A tyrosine lies on a strand of the DUF4102 domain-containing protein from a Kiritimatiellia bacterium, offering a ring to pack against and polar groups to hydrogen-bond with. A helical minibinder of 69 residues is set against this site. Every structure and binding effect described here is predicted by computation, not measured.

Target: MIKKTKKTAAYRRVASRLKRLLTDGQVIEGSLSRVTAGSAAHWHLTRKVNGRTQTLYVPMSSVEEVRDWIRRWKEAKRLLKELGDCSRSVLASSAPRRATTGGSASSGSSGAGRPRSRTTAKRSGR

Starting binder: MSELERLWRLLGEAGSQEEYMAVKVRLVDYYARNGMEREALRVIREMGNMGMSERDLRRHRRYVRSMFQ

Structure prediction before any mutation:
């Protein structure tokens, strides 16, 4: 049997915001650049993939929509980082703290009977 | 309006990736016919950034180079 860590309320809240963001609209990675020649202007959406530039043409009628998709991509990235931060907090708060006998005896040996770190001298079969 | 200005206008008026790429191909031909090899090769590189296959890119590069040999 595998015991899984439960999601916190904070994690669920951020996950809901991310889900809503992704279902309410589209996302796309990239930067919009305006390209001009003479009196003409048009738009490119570019990104780097494994160090190589990838470019899409963006018709003028789509520029504002694509700008919104980019904004949503950046927000989705931010929310994903927040999810990771929520999980990190759970791990950090899992530090054991069951010195139930702590009463007045803060004398509990603070000598950090800290076990020695790993040692690879463990060679079985020898 | 010059041919070059017309081609630039068509880039801005393209309604699809395919139309946009077709105008890029016409630009390559324009630059090659007008002795502008470096510009033609630059457009070919841009076409690669936009997903044109390596086989097609080689064909266009070969065309351009033939104009200067």
């Amino acid at each position: 049997m595998i015991k899984k860590t439960k999601k916190t309320a904070a994690y669920r809240r951020v996950a809901s915001r991310l889900k809503r963001l992704l279902t309410d609209g589209q996302v796309i990675e990239g930067s919009l650049s305006r390209v001009t020649a003479g009196s003409a202007a048009h738009w490119h959406l570019t990104r780097k993939v494994n160090g190589r530039t990838q470019t899409l043409y963006v018709p003028m009628s789509s520029v504002e929509e694509v700008r919104d998709w980019i904004r949503r991509w950046k927000e989705a990235k931010r929310l994903l980082k927040e999810l990771g931060d929520c999980s990190r907090s759970v791990l950090a708060s899992s530090a054991p703290r069951r010195a139930t006998t702590g009463g007045s005896a803060s004398s509990g040996s603070s000598g950090a009977g800290r076990p020695r770190s790993r040692t690879t001298a463990k060679r079985s079969g020898r | 309006m010059s041919e070059l200005e017309r081609l630039w206008r068509l880039l801005g008026e393209a309604g699809s990736q395919e139309e946009y790429m077709a105008v890029k191909v016409r630009l390559v031909d324009y630059y090659a016919r007008n002795g502008m090899e470096r510009e033609a090769l630059r457009v070919i590189r841009e076409m690669g950034n936009m997903g044109m296959s390596e086989r097609d890119l080689r064909r266009h590069r070969r065309y351009v180079r033939s104009m200067f040999q």

Initially, binder Ala14, Gln17, Tyr20 and Met50 surround that tyrosine, target Tyr57. Binder Leu11 and Tyr20 meet target His42, Trp8 rests on target Ala37, and Asn49 lies along target Thr53 and Thr55. All substitutions are in the binder, and each design is made from and compared with the incumbent, the best design so far.

Leu11Phe/Gln17Arg/Asn49Ile/Met50Asp greatly underperforms the starting binder in silico. No reliable pose emerges, so new contacts cannot be read. All four original residues touch the target, and placing a charged aspartate where methionine packs against target Thr55, Leu56 and Tyr57 is one plausible cost.

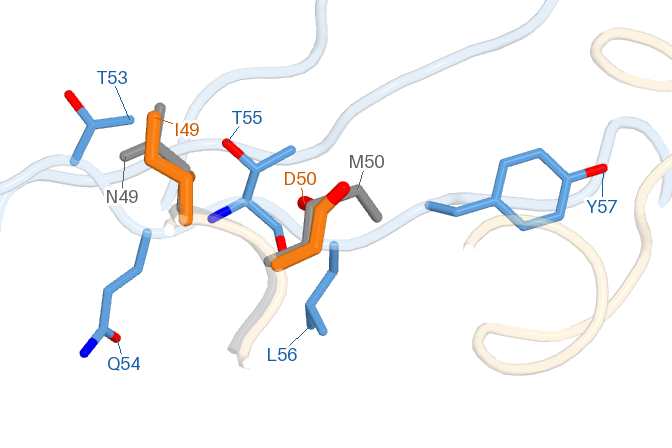
Asn49Ile and Met50Asp near target Thr53 to Tyr57, with old side chains gray, new ones orange and target residues blue. These views use one predicted model apiece and draw its polar contacts as dashes; some don't hold up in repeat predictions, and the text doesn't count them.

With Glu13Thr/Ala14Ile, predicted affinity is much lower, and the binder's placement is uncertain. Glu13 only grazes target Tyr57, whereas Ala14, in a loop, packs against it and makes a backbone hydrogen bond. Branched isoleucine may crowd this close approach.

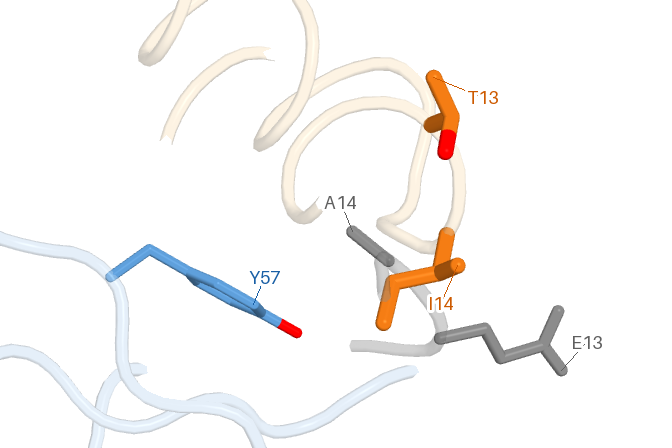
Ala14Ile and Glu13Thr beside target Tyr57.

Trp8Glu/Ala14Ile/Ser16Met/Gln17Val is predicted to impair binding severely, leaving no credible complex. Besides repeating the isoleucine, it removes the ring resting on target Ala37 and the amide that hydrogen-bonds to the Tyr57 backbone. Any of these could matter.

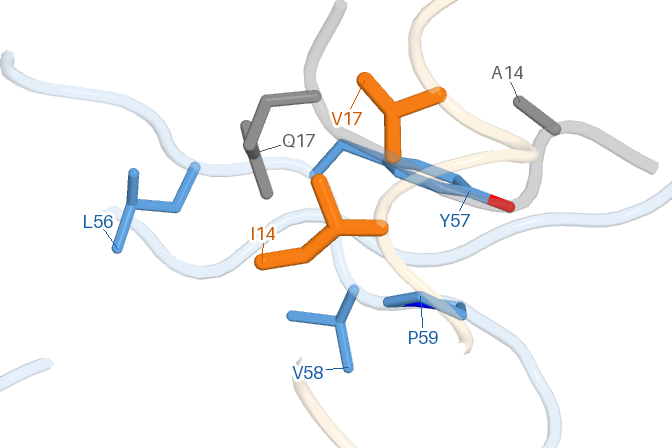
Ala14Ile and Gln17Val near target Leu56 to Pro59.

Gly12Ala is computed to be favorable and becomes the incumbent. Glycine, in the first helix, only brushes target Ala41, His42 and Tyr57, while the alanine makes a backbone hydrogen bond to Tyr57. A methyl group cannot form that bond itself, but alanine favors helices and may steady the backbone in a suitable position.

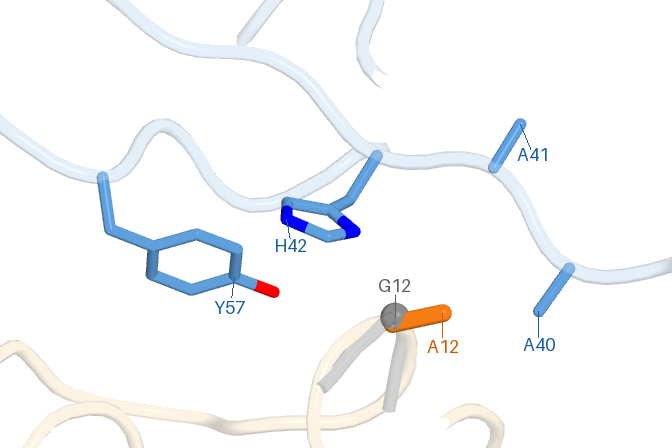
Gly12Ala near target Ala41, His42 and Tyr57.

For Glu13Phe/Ala14Ile/Tyr20Phe/Met50Thr, predicted binding is sharply reduced, with no dependable pose. Tyr20, in the second helix, hydrogen-bonds to target His42 and His44, and phenylalanine lacks the hydroxyl to do so. The other substitutions prevent assigning the loss to it.

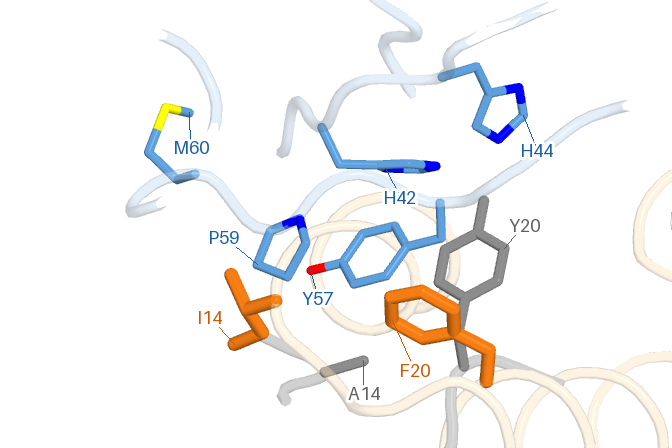
Ala14Ile and Tyr20Phe near target His42, His44 and Tyr57.

Tyr20His alone underperforms heavily in silico, and the model no longer settles on a binding mode. Histidine is aromatic and polar, but shorter than tyrosine. It probably cannot reach both target histidines while also packing against His42 and Tyr57.

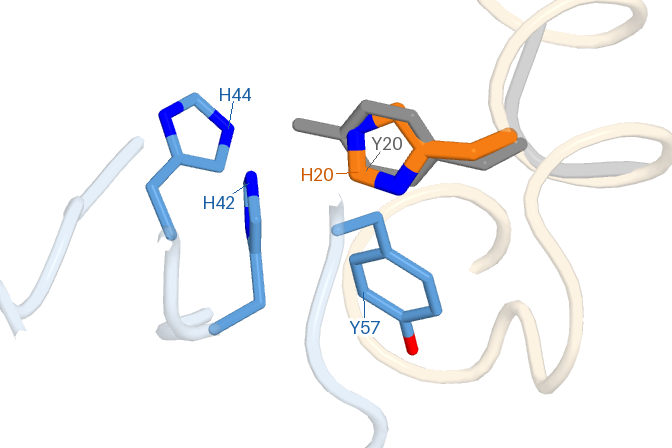
Tyr20His beside target His42, His44 and Tyr57.

Arg9Gly/Ala12Val/Tyr20Leu/Met50Phe is computed to be strongly unfavorable and yields no trustworthy pose. Leucine gives up the hydrogen bonds of Tyr20, while glycine and valine may weaken the helix that presents position 12 to target Tyr57.

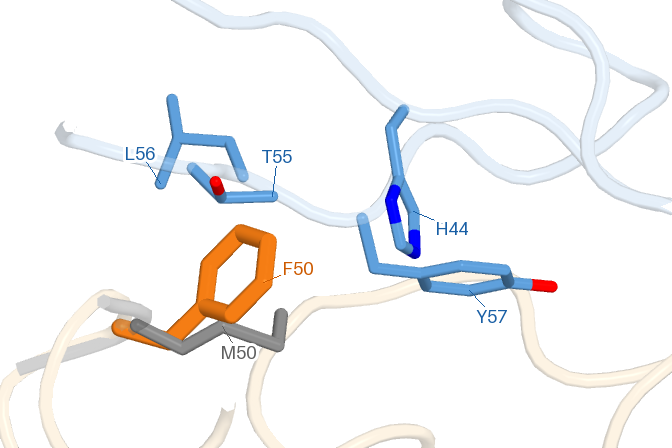
Met50Phe near target His44, Thr55, Leu56 and Tyr57.

Trp8Tyr/Ala12Tyr/Tyr20Phe/Arg55Ser gives far lower predicted affinity and an unresolved interface. Binder Arg55 has no lasting target contact to lose. Likelier causes are the missing hydroxyl at position 20 and a large ring where Ala12 closely approaches the target.

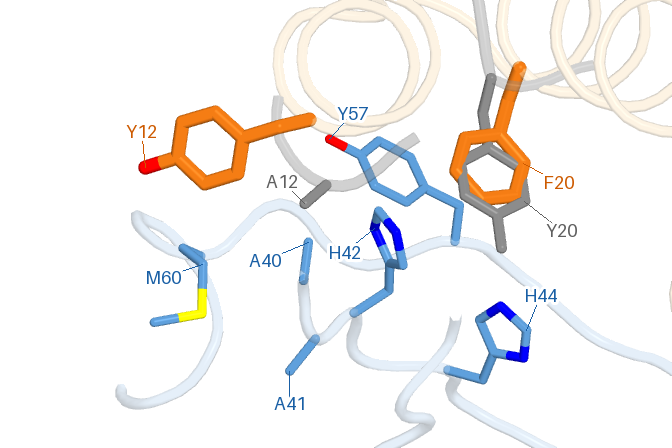
Tyr20Phe and Ala12Tyr near target His42, His44 and Tyr57.

Gln17Glu is predicted to impair binding greatly, and no convincing pose remains. Gln17 packs against target Tyr57 and hydrogen-bonds to its backbone. Glutamate has almost the same shape but is charged and cannot donate a hydrogen bond, which suggests that the amide NH2 matters here.

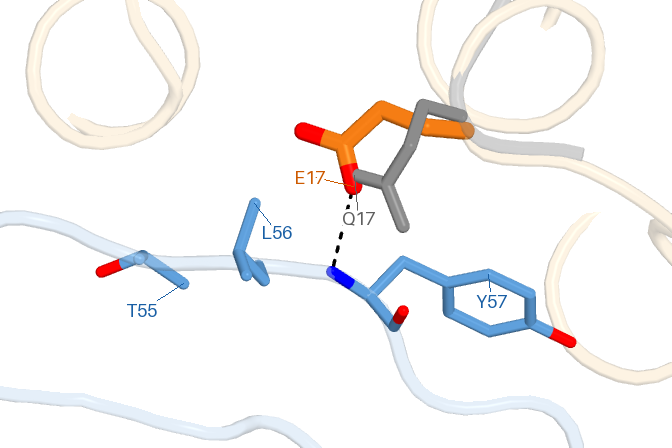
Gln17Glu beside target Thr55, Leu56 and Tyr57.

Trp8Tyr/Ser16Asn/Gln17Asp/Asn49Glu also underperforms by a wide margin in silico, without a well-defined complex. Position 17 again trades an amide for a carboxylate. Changes to the side chains that pack on target Ala37, Gly38 and Thr53 may contribute.

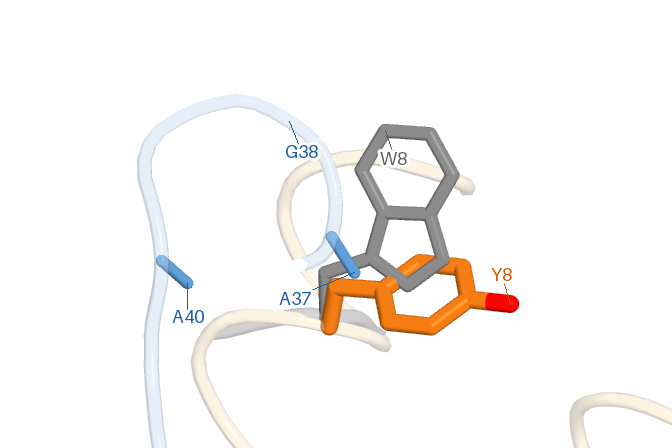
Trp8Tyr near target Ala37, Gly38 and Ala40.

With Met50Leu, predicted affinity is lower. Methionine reaches from the third helix across target Thr55, Leu56 and Tyr57, whereas leucine touches only Thr55. Binder Gln17 also shifts its packing from Tyr57 to Leu56. The shorter, branched side chain seems to cover less of the strand, with too little gained in return.

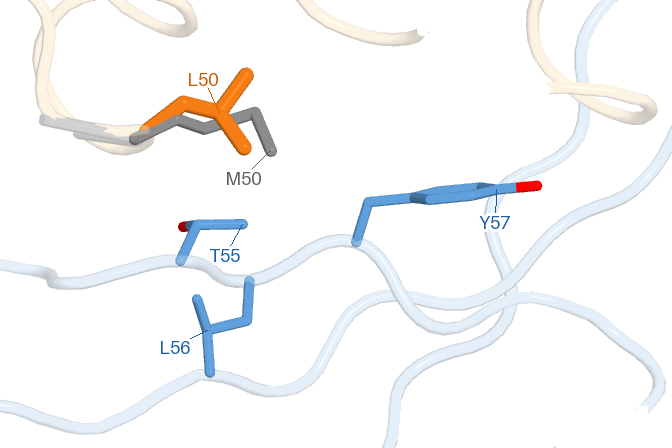
Met50Leu beside target Thr55, Leu56 and Tyr57.

Ala14Val/Ser16Ala/Tyr20Gln/Asn49Asp leaves predicted binding much reduced and the pose in doubt. Glutamine can hydrogen-bond but has no ring to lay against target His42 and Tyr57, and valine adds bulk at the close Ala14 contact.

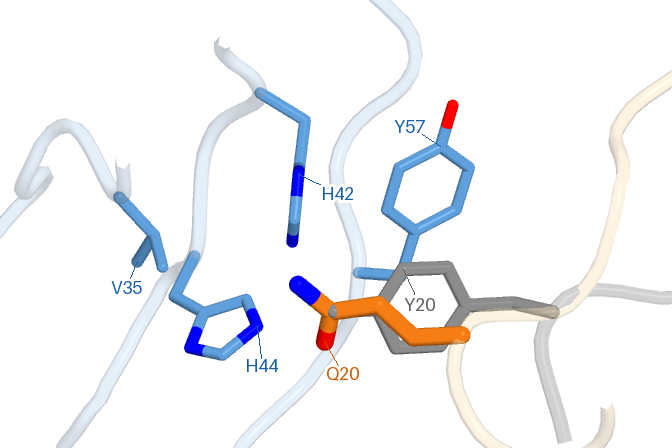
Tyr20Gln near target His42, His44 and Tyr57.

Arg9Met/Ala12Glu/Ala14Met/Asn49Asp is computed to be highly unfavorable, with no reliable placement. Both alanines that make backbone hydrogen bonds to target Tyr57 become long residues. Crowding is a reasonable explanation, although neither change is tested alone.

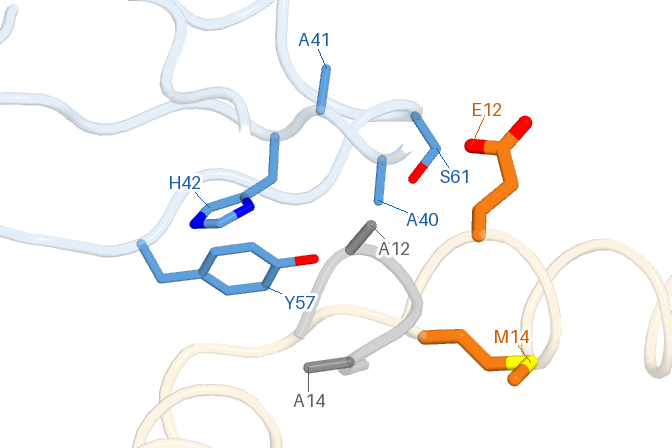
Ala14Met and Ala12Glu near target Ala41, His42 and Tyr57.

For Glu13Phe/Gln17Arg, predicted affinity is far lower, and the complex is again poorly defined. Arginine can donate hydrogen bonds, but may be too long or too charged to replace glutamine at the target Tyr57 backbone. The phenylalanine could also be responsible.

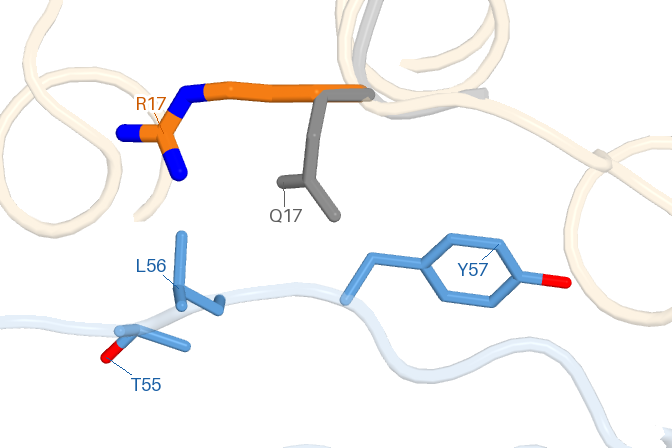
Gln17Arg beside target Thr55, Leu56 and Tyr57.

Trp8Phe/Gln17Asn outperforms the incumbent in silico and replaces it. Phenylalanine packs on target Ala37 and Gly38 as tryptophan does. Asparagine keeps both the packing on Tyr57 and the hydrogen bond to its backbone, consistent with a need for an amide. Smaller side chains may fit more neatly, but the unchanged contacts neither explain the gain nor show which substitution supplies it.

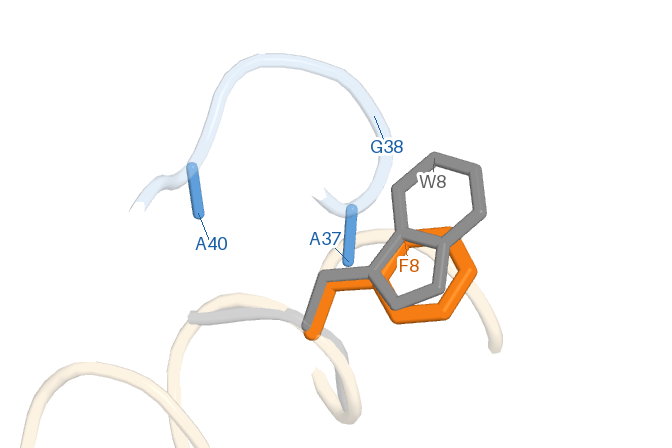
Trp8Phe near target Ala37, Gly38 and Ala40.

With Glu46Leu, predicted binding is essentially unchanged, so the incumbent stays. Glu46, in the third helix, has no persistent target contact, while leucine packs on target His44 and Thr55. Binder Leu11 gains a backbone hydrogen bond to Tyr57, but Met50 loses contact with Leu56 and Tyr57. Gains and losses appear to cancel.

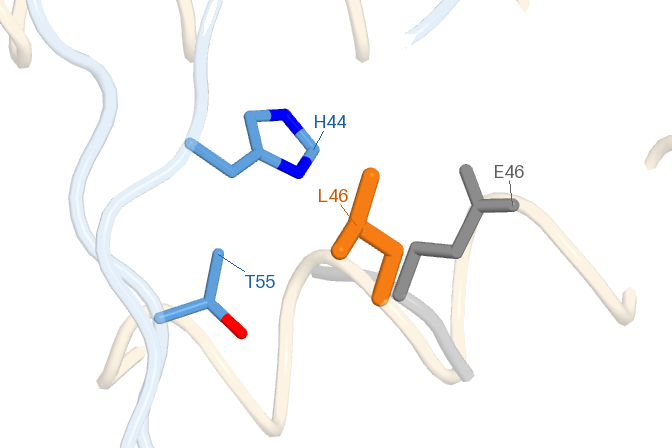
Glu46Leu beside target His44 and Thr55.

Glu46Leu/Phe68Met performs about as well as the incumbent in silico and is not retained. Leu46 again meets target His44 and Thr55 while Met50 loses the same contacts. Position 68, in the fourth helix, makes no sustained target contact with either side chain.

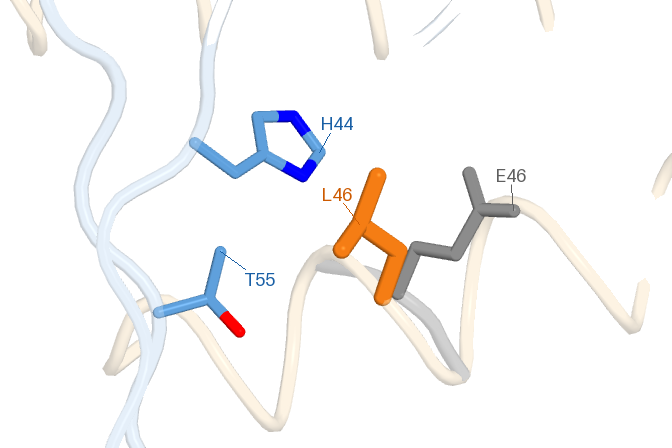
Glu46Leu next to target His44 and Thr55.

Ser16Thr/Lys24Leu/Glu46Leu/Phe68Met is predicted to improve binding and becomes the incumbent. The contact changes repeat those of Glu46Leu alone. Comparison with the preceding design points to Ser16Thr, Lys24Leu or both, at least in this background. Yet position 16 still only grazes target Tyr57, and position 24 has no regular target contact. An effect on the binder's own fold is possible, but the contacts leave the gain unexplained.

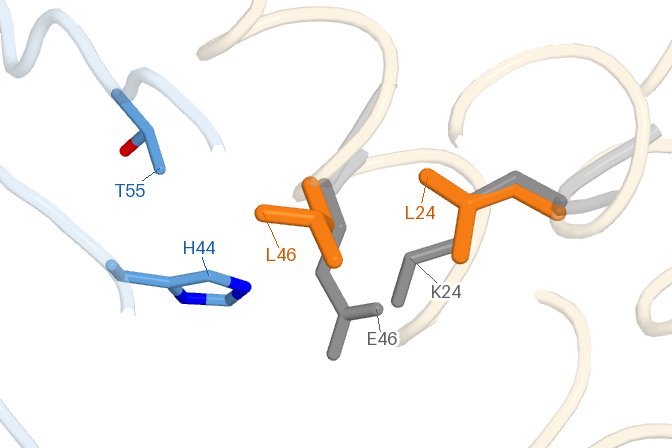
Glu46Leu and Lys24Leu, with target His44 and Thr55.

The best design overall therefore carries Trp8Phe/Gly12Ala/Ser16Thr/Gln17Asn/Lys24Leu/Glu46Leu/Phe68Met. It far outperforms the starting binder in silico, and its interface is modelled with confidence.

Final binder: MSELERLFRLLAEAGTNEEYMAVLVRLVDYYARNGMEREALRVIRLMGNMGMSERDLRRHRRYVRSMMQ

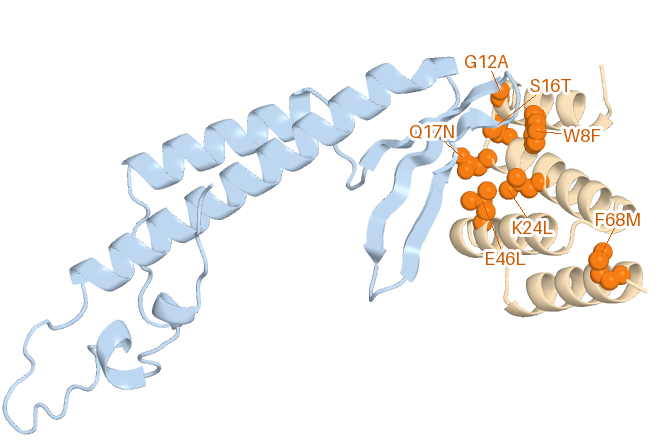
The final complex, with the target pale blue, the binder pale orange and side chains that differ from the start as orange spheres.

The predictions favor a binder that closely surrounds target Tyr57, with backbone hydrogen bonds from binder positions 11, 12 and 14 and a neutral amide at 17. Alanine suits position 12 better than glycine, and every design with a larger residue at 12 or 14 fares poorly, though always alongside other substitutions. Tyrosine is favored at 20, where it packs on target His42 and Tyr57 and hydrogen-bonds to both histidines.

Around this center, the preferred binder places Phe8 on target Ala37 and Gly38, Leu11 on His42, and Asn49 on Thr53, with a backbone-to-backbone hydrogen bond from Asn49 to Thr55. Methionine is preferred to leucine at 50, while Leu46 adds packing on target His44 and Thr55 without a predicted gain of its own. The clearest things to avoid are a carboxylate at 17 and replacement of Tyr20, followed, less certainly, by added bulk at 12 and 14.